The target is a zinc-binding domain-containing protein from Photobacterium.

Target sequence: MSAVVNPYALTDKRLAQGMATGIFAITELGLEKKCTMCGDWYPFDDEFYQSYFIKAKNRHQVKAECKACCIERYRNHLRKKPQ

Starting nanobody, numbered sequentially along the chain: QVQLQESGGGLVQAGGSLTLSCAVSGLISNLESVGWFRQAPGKEREFVAAIVTSTGRTYYTDSVKGRFTISRDNAKNTVFLQMNSLKPEDTAVYYCAAWMRSRDYPSGRRYFETYWGQGTQVTVSS

All structures and binding outcomes here are computed predictions, and none has been measured in an assay.

## Variant 1

The binder gets threonine in place of Val52 and phenylalanine in place of Tyr59, both in CDR2. Val52 rests against target Thr27 and Glu28, and Tyr59 against target Val5 and Ile26. Predicted binding improves, making this the running best.

Thr52 keeps valine's contacts and hydrogen-bonds to target Glu28, as does the backbone of binder Ser54 and Thr55. Phe59 touches target Ala3, Ile26 and Gly30. The bonds around Glu28 plausibly help, though neither substitution is tested alone.

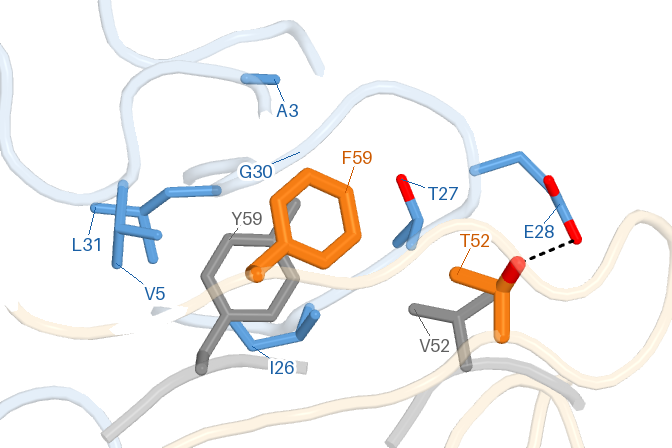
Thr52 and Phe59 (orange) replace valine and tyrosine (gray), with target Ala3, Val5, Ile26, Thr27 and Glu28 in blue. The close-ups each come from a single predicted structure, whose polar contacts are dashed; the description keeps to bonds found in a majority of the models.

## Variant 2

Tyrosine returns in place of Phe59, which touches target Ala3, Ile26 and Gly30, and CDR3 gets glutamate in place of Tyr111, which only grazes target Trp41. The pair leaves the nanobody a stronger predicted binder, and both carry forward.

Glu111 forms a salt bridge with target Lys34 and a hydrogen bond to Trp41. Tyr59 bonds to the target backbone at Thr27 and Gly30. Trading a marginal contact for a charge pair probably helps, but the restored hydroxyl may too.

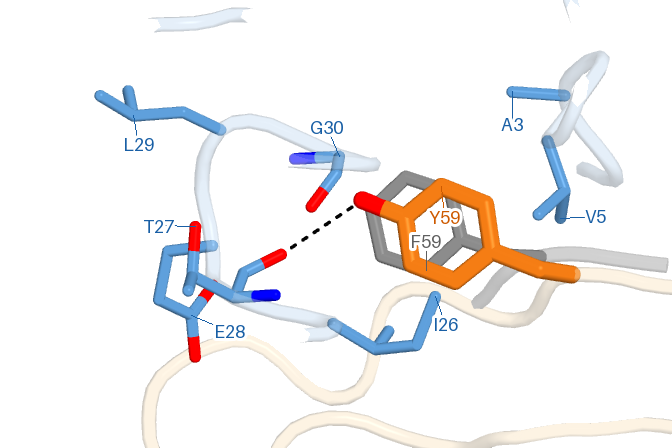
Tyrosine in place of Phe59, with target Ala3, Val5, Ile26, Thr27 and Gly30.

## Variant 3

Next come aspartate in place of Glu32 in CDR1 and glutamine in place of Arg110 in CDR3. Binder Glu32 touches target Thr27 and bonds to the Glu28 backbone. Arg110 pairs with the target's own Glu32 and bonds to its Trp41 backbone.

By the model's reckoning, this variant binds far more weakly than the running best. It has no reliable pose, so shorter reach and lost charge are only possible explanations.

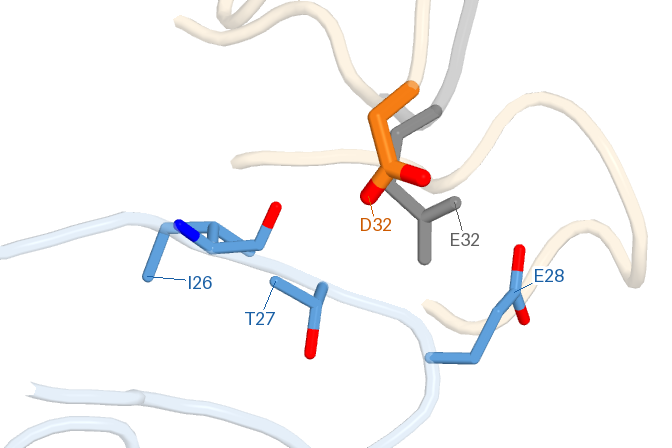
Aspartate in place of binder Glu32, with target Ile26, Thr27 and Glu28.

## Variant 4

This variant has threonine in place of Ser54, asparagine in place of Thr55, lysine in place of Arg109 and leucine in place of Phe112. Ser54 and Thr55 bond to target Glu28, Arg109 pairs with target Asp40, and Phe112 lies against target Ala25, Thr27 and Trp41.

Basically, the set pushes predicted binding sharply downward. Each substitution looks conservative, and without a trustworthy pose the contacts cannot identify a culprit.

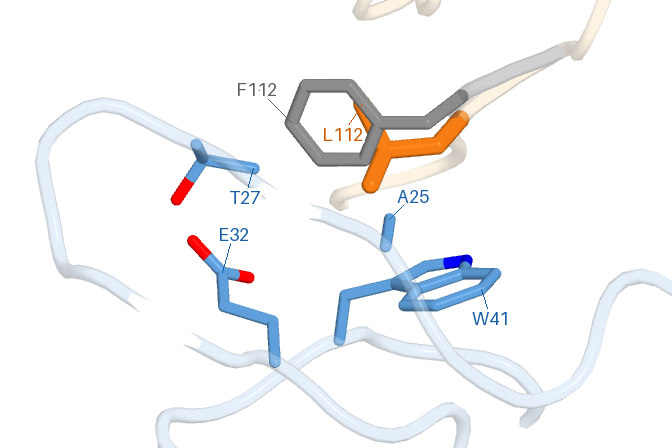
Leucine in place of Phe112, with target Ala25, Thr27 and Trp41.

## Variant 5

The binder takes alanine in place of both Glu32 and Ser33, and valine in place of Thr52. All three old residues hydrogen-bond to the target: Ser33 to Ile26, the others to Glu28. The predicted effect on binding: probable impairment.

Ala32 hardly reaches the target, while Ala33 and Val52 keep contact without hydrogen bonds. Binder Ser54 and Thr55 also lose their backbone bonds to target Glu28, suggesting that the polar network loosens as a whole.

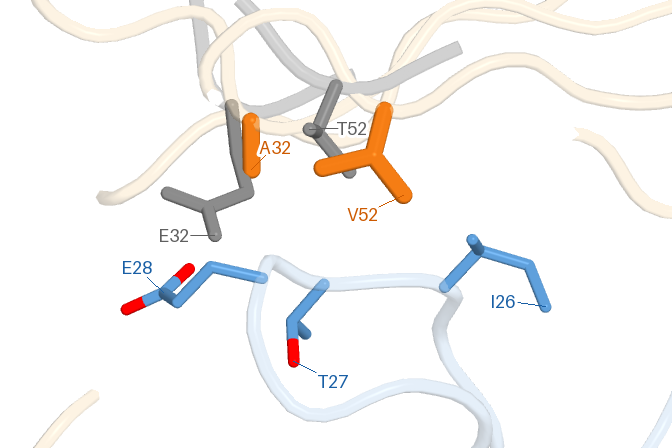
Valine in place of Thr52 and alanine in place of binder Glu32, with target Ile26, Thr27 and Glu28.

## Variant 6

Threonine goes in place of Ser33, which bonds to target Ile26, and tyrosine in place of Phe112, which contacts target Ala25, Thr27 and Trp41. Modelled binding deteriorates relative to the running best.

Both new residues keep the same partners, so the contacts don't explain the drop. The extra methyl or hydroxyl may fit poorly.

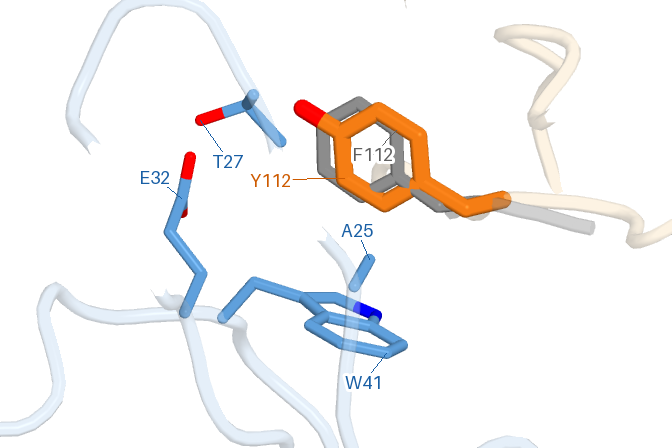
Tyrosine in place of Phe112, with target Ala25, Thr27 and Trp41.

## Variant 7

Here we have alanine in place of Ser33 and, in CDR2, proline in place of Ala50, tryptophan in place of Thr53 and glycine in place of Ser54. Ser33 and Ala50 touch target Ile26, Thr53 brushes target Glu28, and Ser54 bonds to it through the backbone. These leave the nanobody a stronger binder in the prediction, and it becomes the running best.

Ala33 and Pro50 sit against target Ile26, and the Trp53 and Gly54 backbones bond to Glu28, although binder Thr52 loses its bond. The framework gains contacts with target Asp12, Ala16 and Gln17. Proline and glycine may shape the loop favorably, and Ser33's hydrogen bond appears dispensable here.

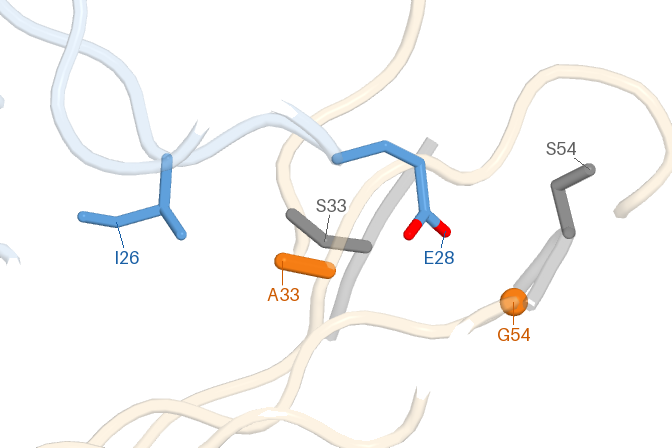
Alanine in place of Ser33 and glycine in place of Ser54, with target Ile26 and Glu28.

## Variant 8

The binder gets glycine in place of Glu32, serine in place of Ala33, arginine in place of Tyr59 and tryptophan in place of Phe112. Glu32 and Ala33 cover target Ile26 through Glu28, Tyr59 now meets target Val5 and Asn6, and Phe112 adjoins target Trp41.

The model rates this a much weaker binder than the running best and cannot place it confidently. Added bulk at 59 and 112, or a looser CDR1, could be responsible.

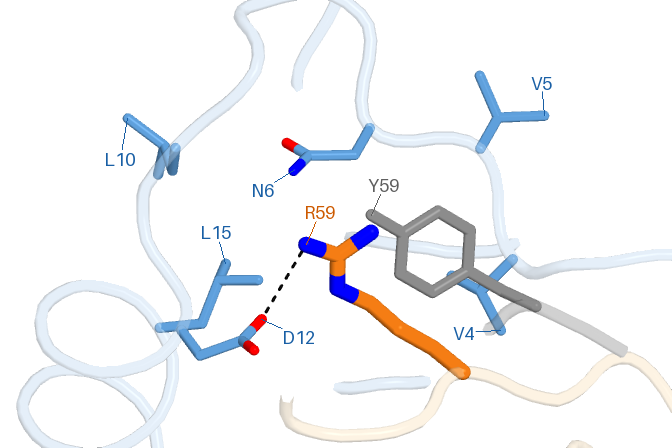
Arginine in place of Tyr59, with target Val4, Val5, Asn6 and Asp12.

## Variant 9

This one puts arginine in place of Pro50, alanine in place of Thr55, glutamate in place of Tyr59 and asparagine in place of Arg109. The old residues' target partners include Ile26, Glu28, Asn6 and Asp40, respectively.

In short, the substitutions drive computed binding far downward. No dependable pose emerges, perhaps because a long, charged side chain suits hydrophobic Ile26 badly or because polar contacts are removed.

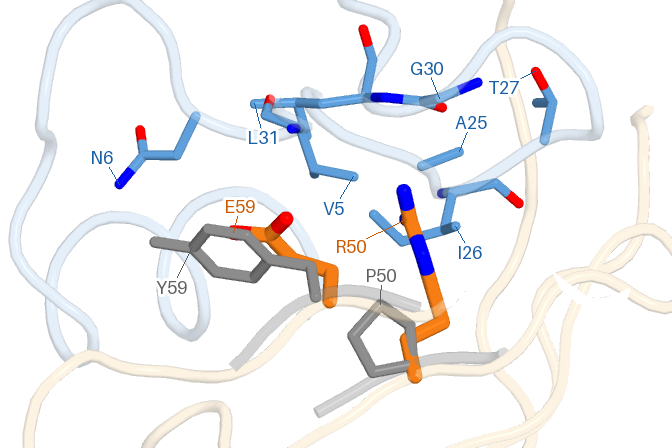
Glutamate in place of Tyr59 and arginine in place of Pro50, overlaid on the earlier pose with target Val5, Asn6 and Ile26.

## Variant 10

Valine goes in place of Ala33, and tryptophan in place of both Gly54 and Arg110. On the target, Ala33 touches Ile26, Gly54 bonds to Glu28, and Arg110 pairs with Glu32. The computed verdict: probable impairment, and a large one.

The binder's placement is uncertain. Crowding at two small positions and the lost charge are both plausible causes.

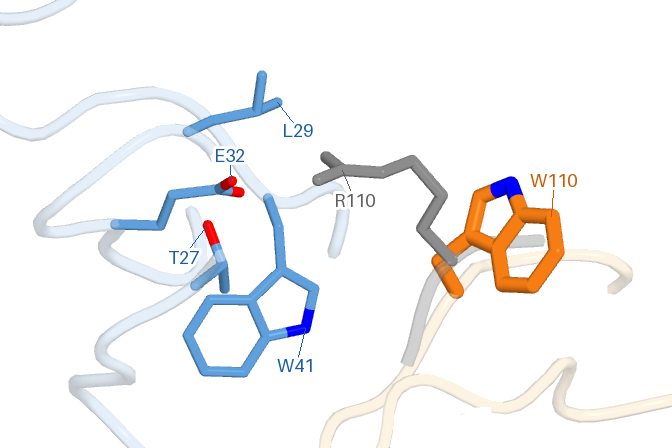
Tryptophan in place of Arg110, with target Thr27, Leu29, Glu32 and Trp41.

## Variant 11

The substitutions are arginine in place of Thr52, asparagine in place of Trp53, histidine in place of Arg110 and lysine in place of Phe112. The first two positions contact target Glu28, and the other two share target Trp41.

Predicted binding deteriorates severely, with no settled pose. Lysine's charge may be unwelcome on the nonpolar patch at target Ala25 and Trp41, but its effect isn't isolated.

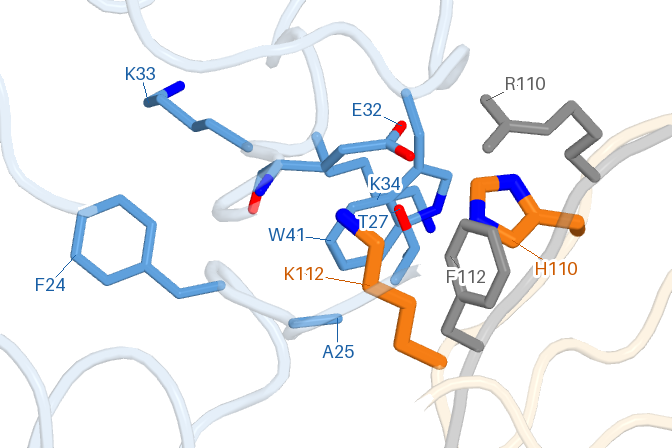
Histidine in place of Arg110 and lysine in place of Phe112, overlaid on the earlier pose with target Ala25, Glu32 and Trp41.

## Variant 12

Histidine goes in place of Pro50, which leans on target Ile26, and methionine in place of Tyr59, which contacts target Val5 and Asn6. This leaves a far weaker predicted binder.

The model finds no convincing arrangement. Histidine may be too large or polar beside Ile26, although methionine could contribute.

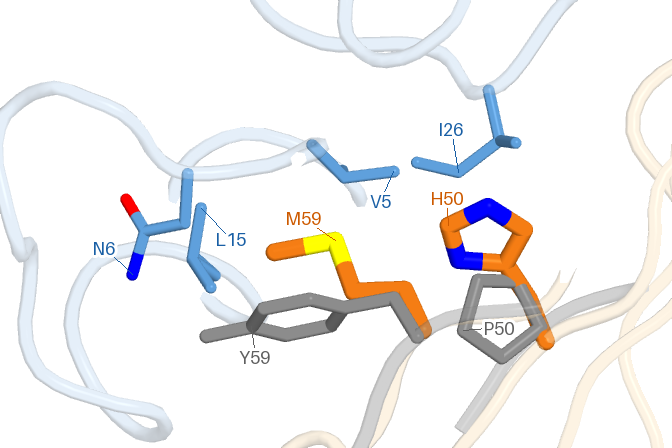
Methionine in place of Tyr59 and histidine in place of Pro50, overlaid on the earlier pose with target Val5, Asn6 and Ile26.

## Variant 13

Now it's asparagine in place of Thr52, which touches target Glu28, and serine in place of Arg109, which pairs with target Asp40 and bonds to the Cys38 and Gly39 backbone. By the model's reckoning, binding is much weaker than for the running best.

The binder docks differently, with Asn52 bonding to the backbone of target Ala20 and Ser109 skimming target Thr36 and Ala64. Altering two anchoring points together may destabilize the original pose.

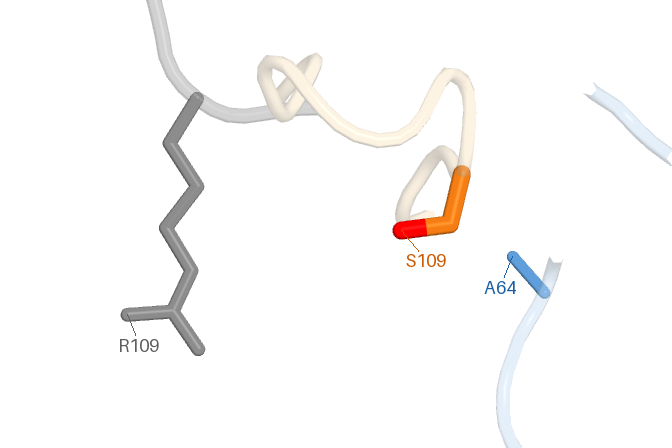
Serine in place of Arg109, with target Ala64 and the earlier binder overlaid on this variant's pose.

## Variant 14

The binder takes aspartate in place of both Glu32 and Tyr59, glutamate in place of Ala33 and leucine in place of Arg110. In that order, the old residues contact target Thr27, Asn6, Ile26 and Glu32.

Basically, this sends expected binding steeply downward, leaving no credible pose. The added negative charge probably suits a site bearing target Glu28 and Glu32 poorly.

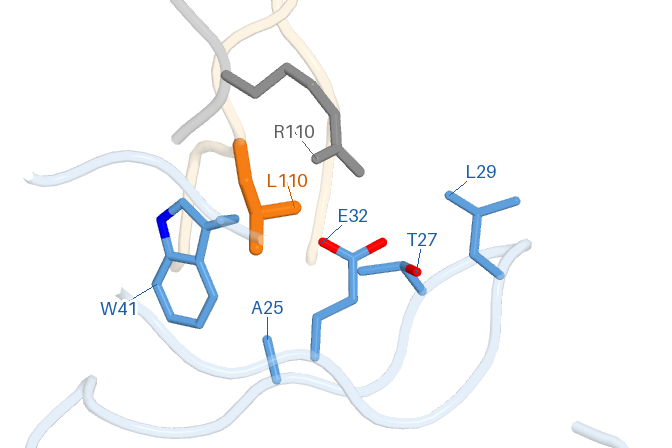
Leucine in place of Arg110, with target Thr27, Glu32 and Trp41.

## Variant 15

This variant has phenylalanine in place of Gly54, isoleucine in place of Thr55, proline in place of Arg110 and tyrosine in place of Phe112. The old CDR2 pair bonds to target Glu28, and the CDR3 pair contacts target Trp41. The prediction: probable impairment, by a wide margin.

No pose is secure enough to interpret. Isoleucine lacks threonine's hydroxyl and proline may distort CDR3, so both loops could suffer.

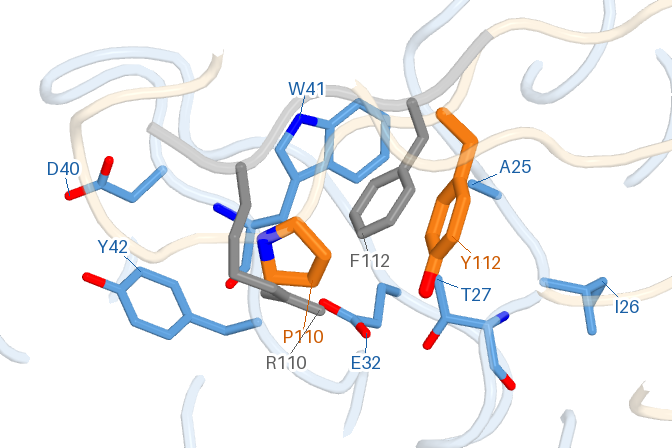
Proline in place of Arg110 and tyrosine in place of Phe112, overlaid on the earlier pose with target Ala25, Glu32 and Trp41.

## Variant 16

Histidine goes in place of Tyr59, which bonds to target Asn6, and leucine in place of Glu111, the partner of target Lys34. Modelled binding deteriorates greatly.

The docking is unresolved, but leucine cannot form the salt bridge, which makes it a reasonable suspect without clearing histidine.

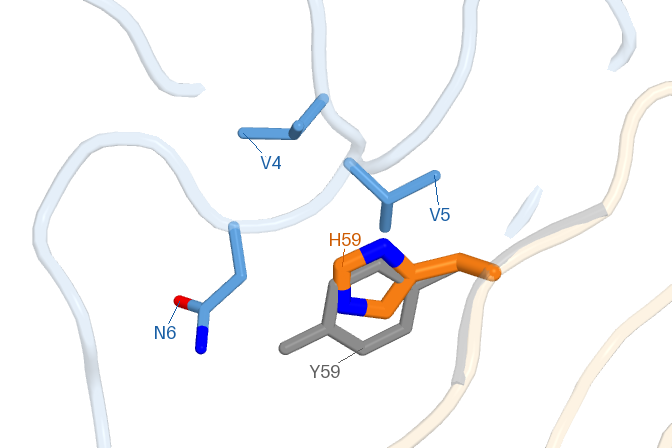
Histidine in place of Tyr59, overlaid on the earlier pose with target Val4, Val5 and Asn6.

## Variant 17

The binder gets glycine in place of Asn30, leucine in place of Tyr59 and isoleucine in place of Phe112. Asn30, in CDR1, has no consistent target partner. Tyr59 meets target Val5 and Asn6, and Phe112 meets target Ala25, Thr27 and Trp41. The trio leaves a stronger predicted binder and is kept.

Gly30 also makes no lasting contact, Leu59 touches target Val4, and Ile112 retains target Ala25 and Trp41. Binder Arg57 now touches target Ser2, and binder Thr58 pairs with it backbone to backbone. That pairing may explain the gain, though no single substitution can claim it.

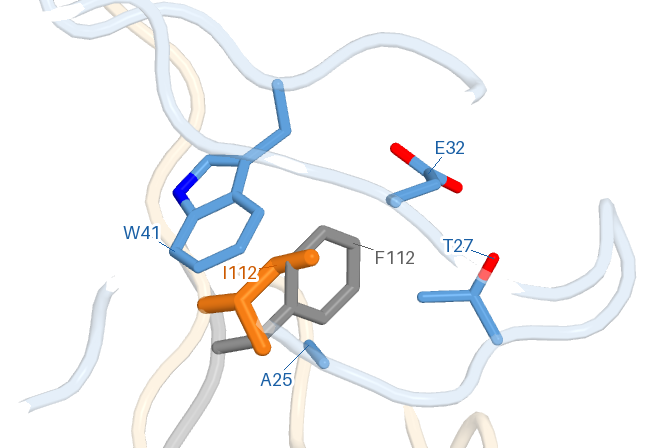
Isoleucine in place of Phe112, with target Ala25, Thr27 and Trp41.

## What the target wants

Variant 17 is the overall best, building on variants 1, 2 and 7. It is predicted to bind far better than the start, with moderate confidence in its interface.

Final sequence: QVQLQESGGGLVQAGGSLTLSCAVSGLISGLEAVGWFRQAPGKEREFVAPITWGTGRTLYTDSVKGRFTISRDNAKNTVFLQMNSLKPEDTAVYYCAAWMRSRDYPSGRREIETYWGQGTQVTVSS

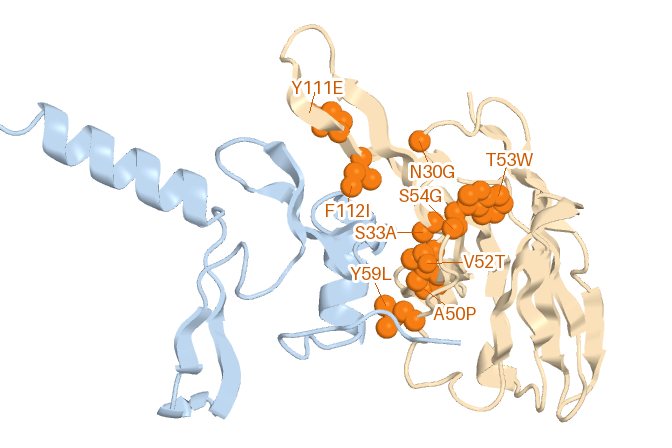
The final complex, with the target pale blue, the binder pale orange and side chains that differ from the start as orange spheres.

The predictions favor compact binder residues, Ala33 and Pro50, against target Ile26, and a CDR2 that surrounds target Glu28 with Thr52 and hydrogen bonds from residues 53 to 55. Binder Glu32 holds the Glu28 backbone. Nonpolar side chains suit the neighboring surfaces: binder Leu59 on target Val4, Ile112 on target Ala25 and Trp41, and binder Phe37, Phe47 and Trp99 around target Met19.

They also favor complementary charges in CDR3, with Glu111 facing target Lys34 and Arg101 facing target Glu32. Binder Arg109 and Arg110 look worth keeping, since every variant replacing either is predicted to bind far worse. Those variants all carry other substitutions, however, and in the final model Arg109 keeps only its bond to the backbone of target Cys38, while Arg110 is not among the contacts.

With the same caution about combined substitutions, the predictions argue against bulky or charged residues at binder positions 33 and 50, large aromatics at 54, shortening Glu32, removing the charge at 111, and polar groups at 112.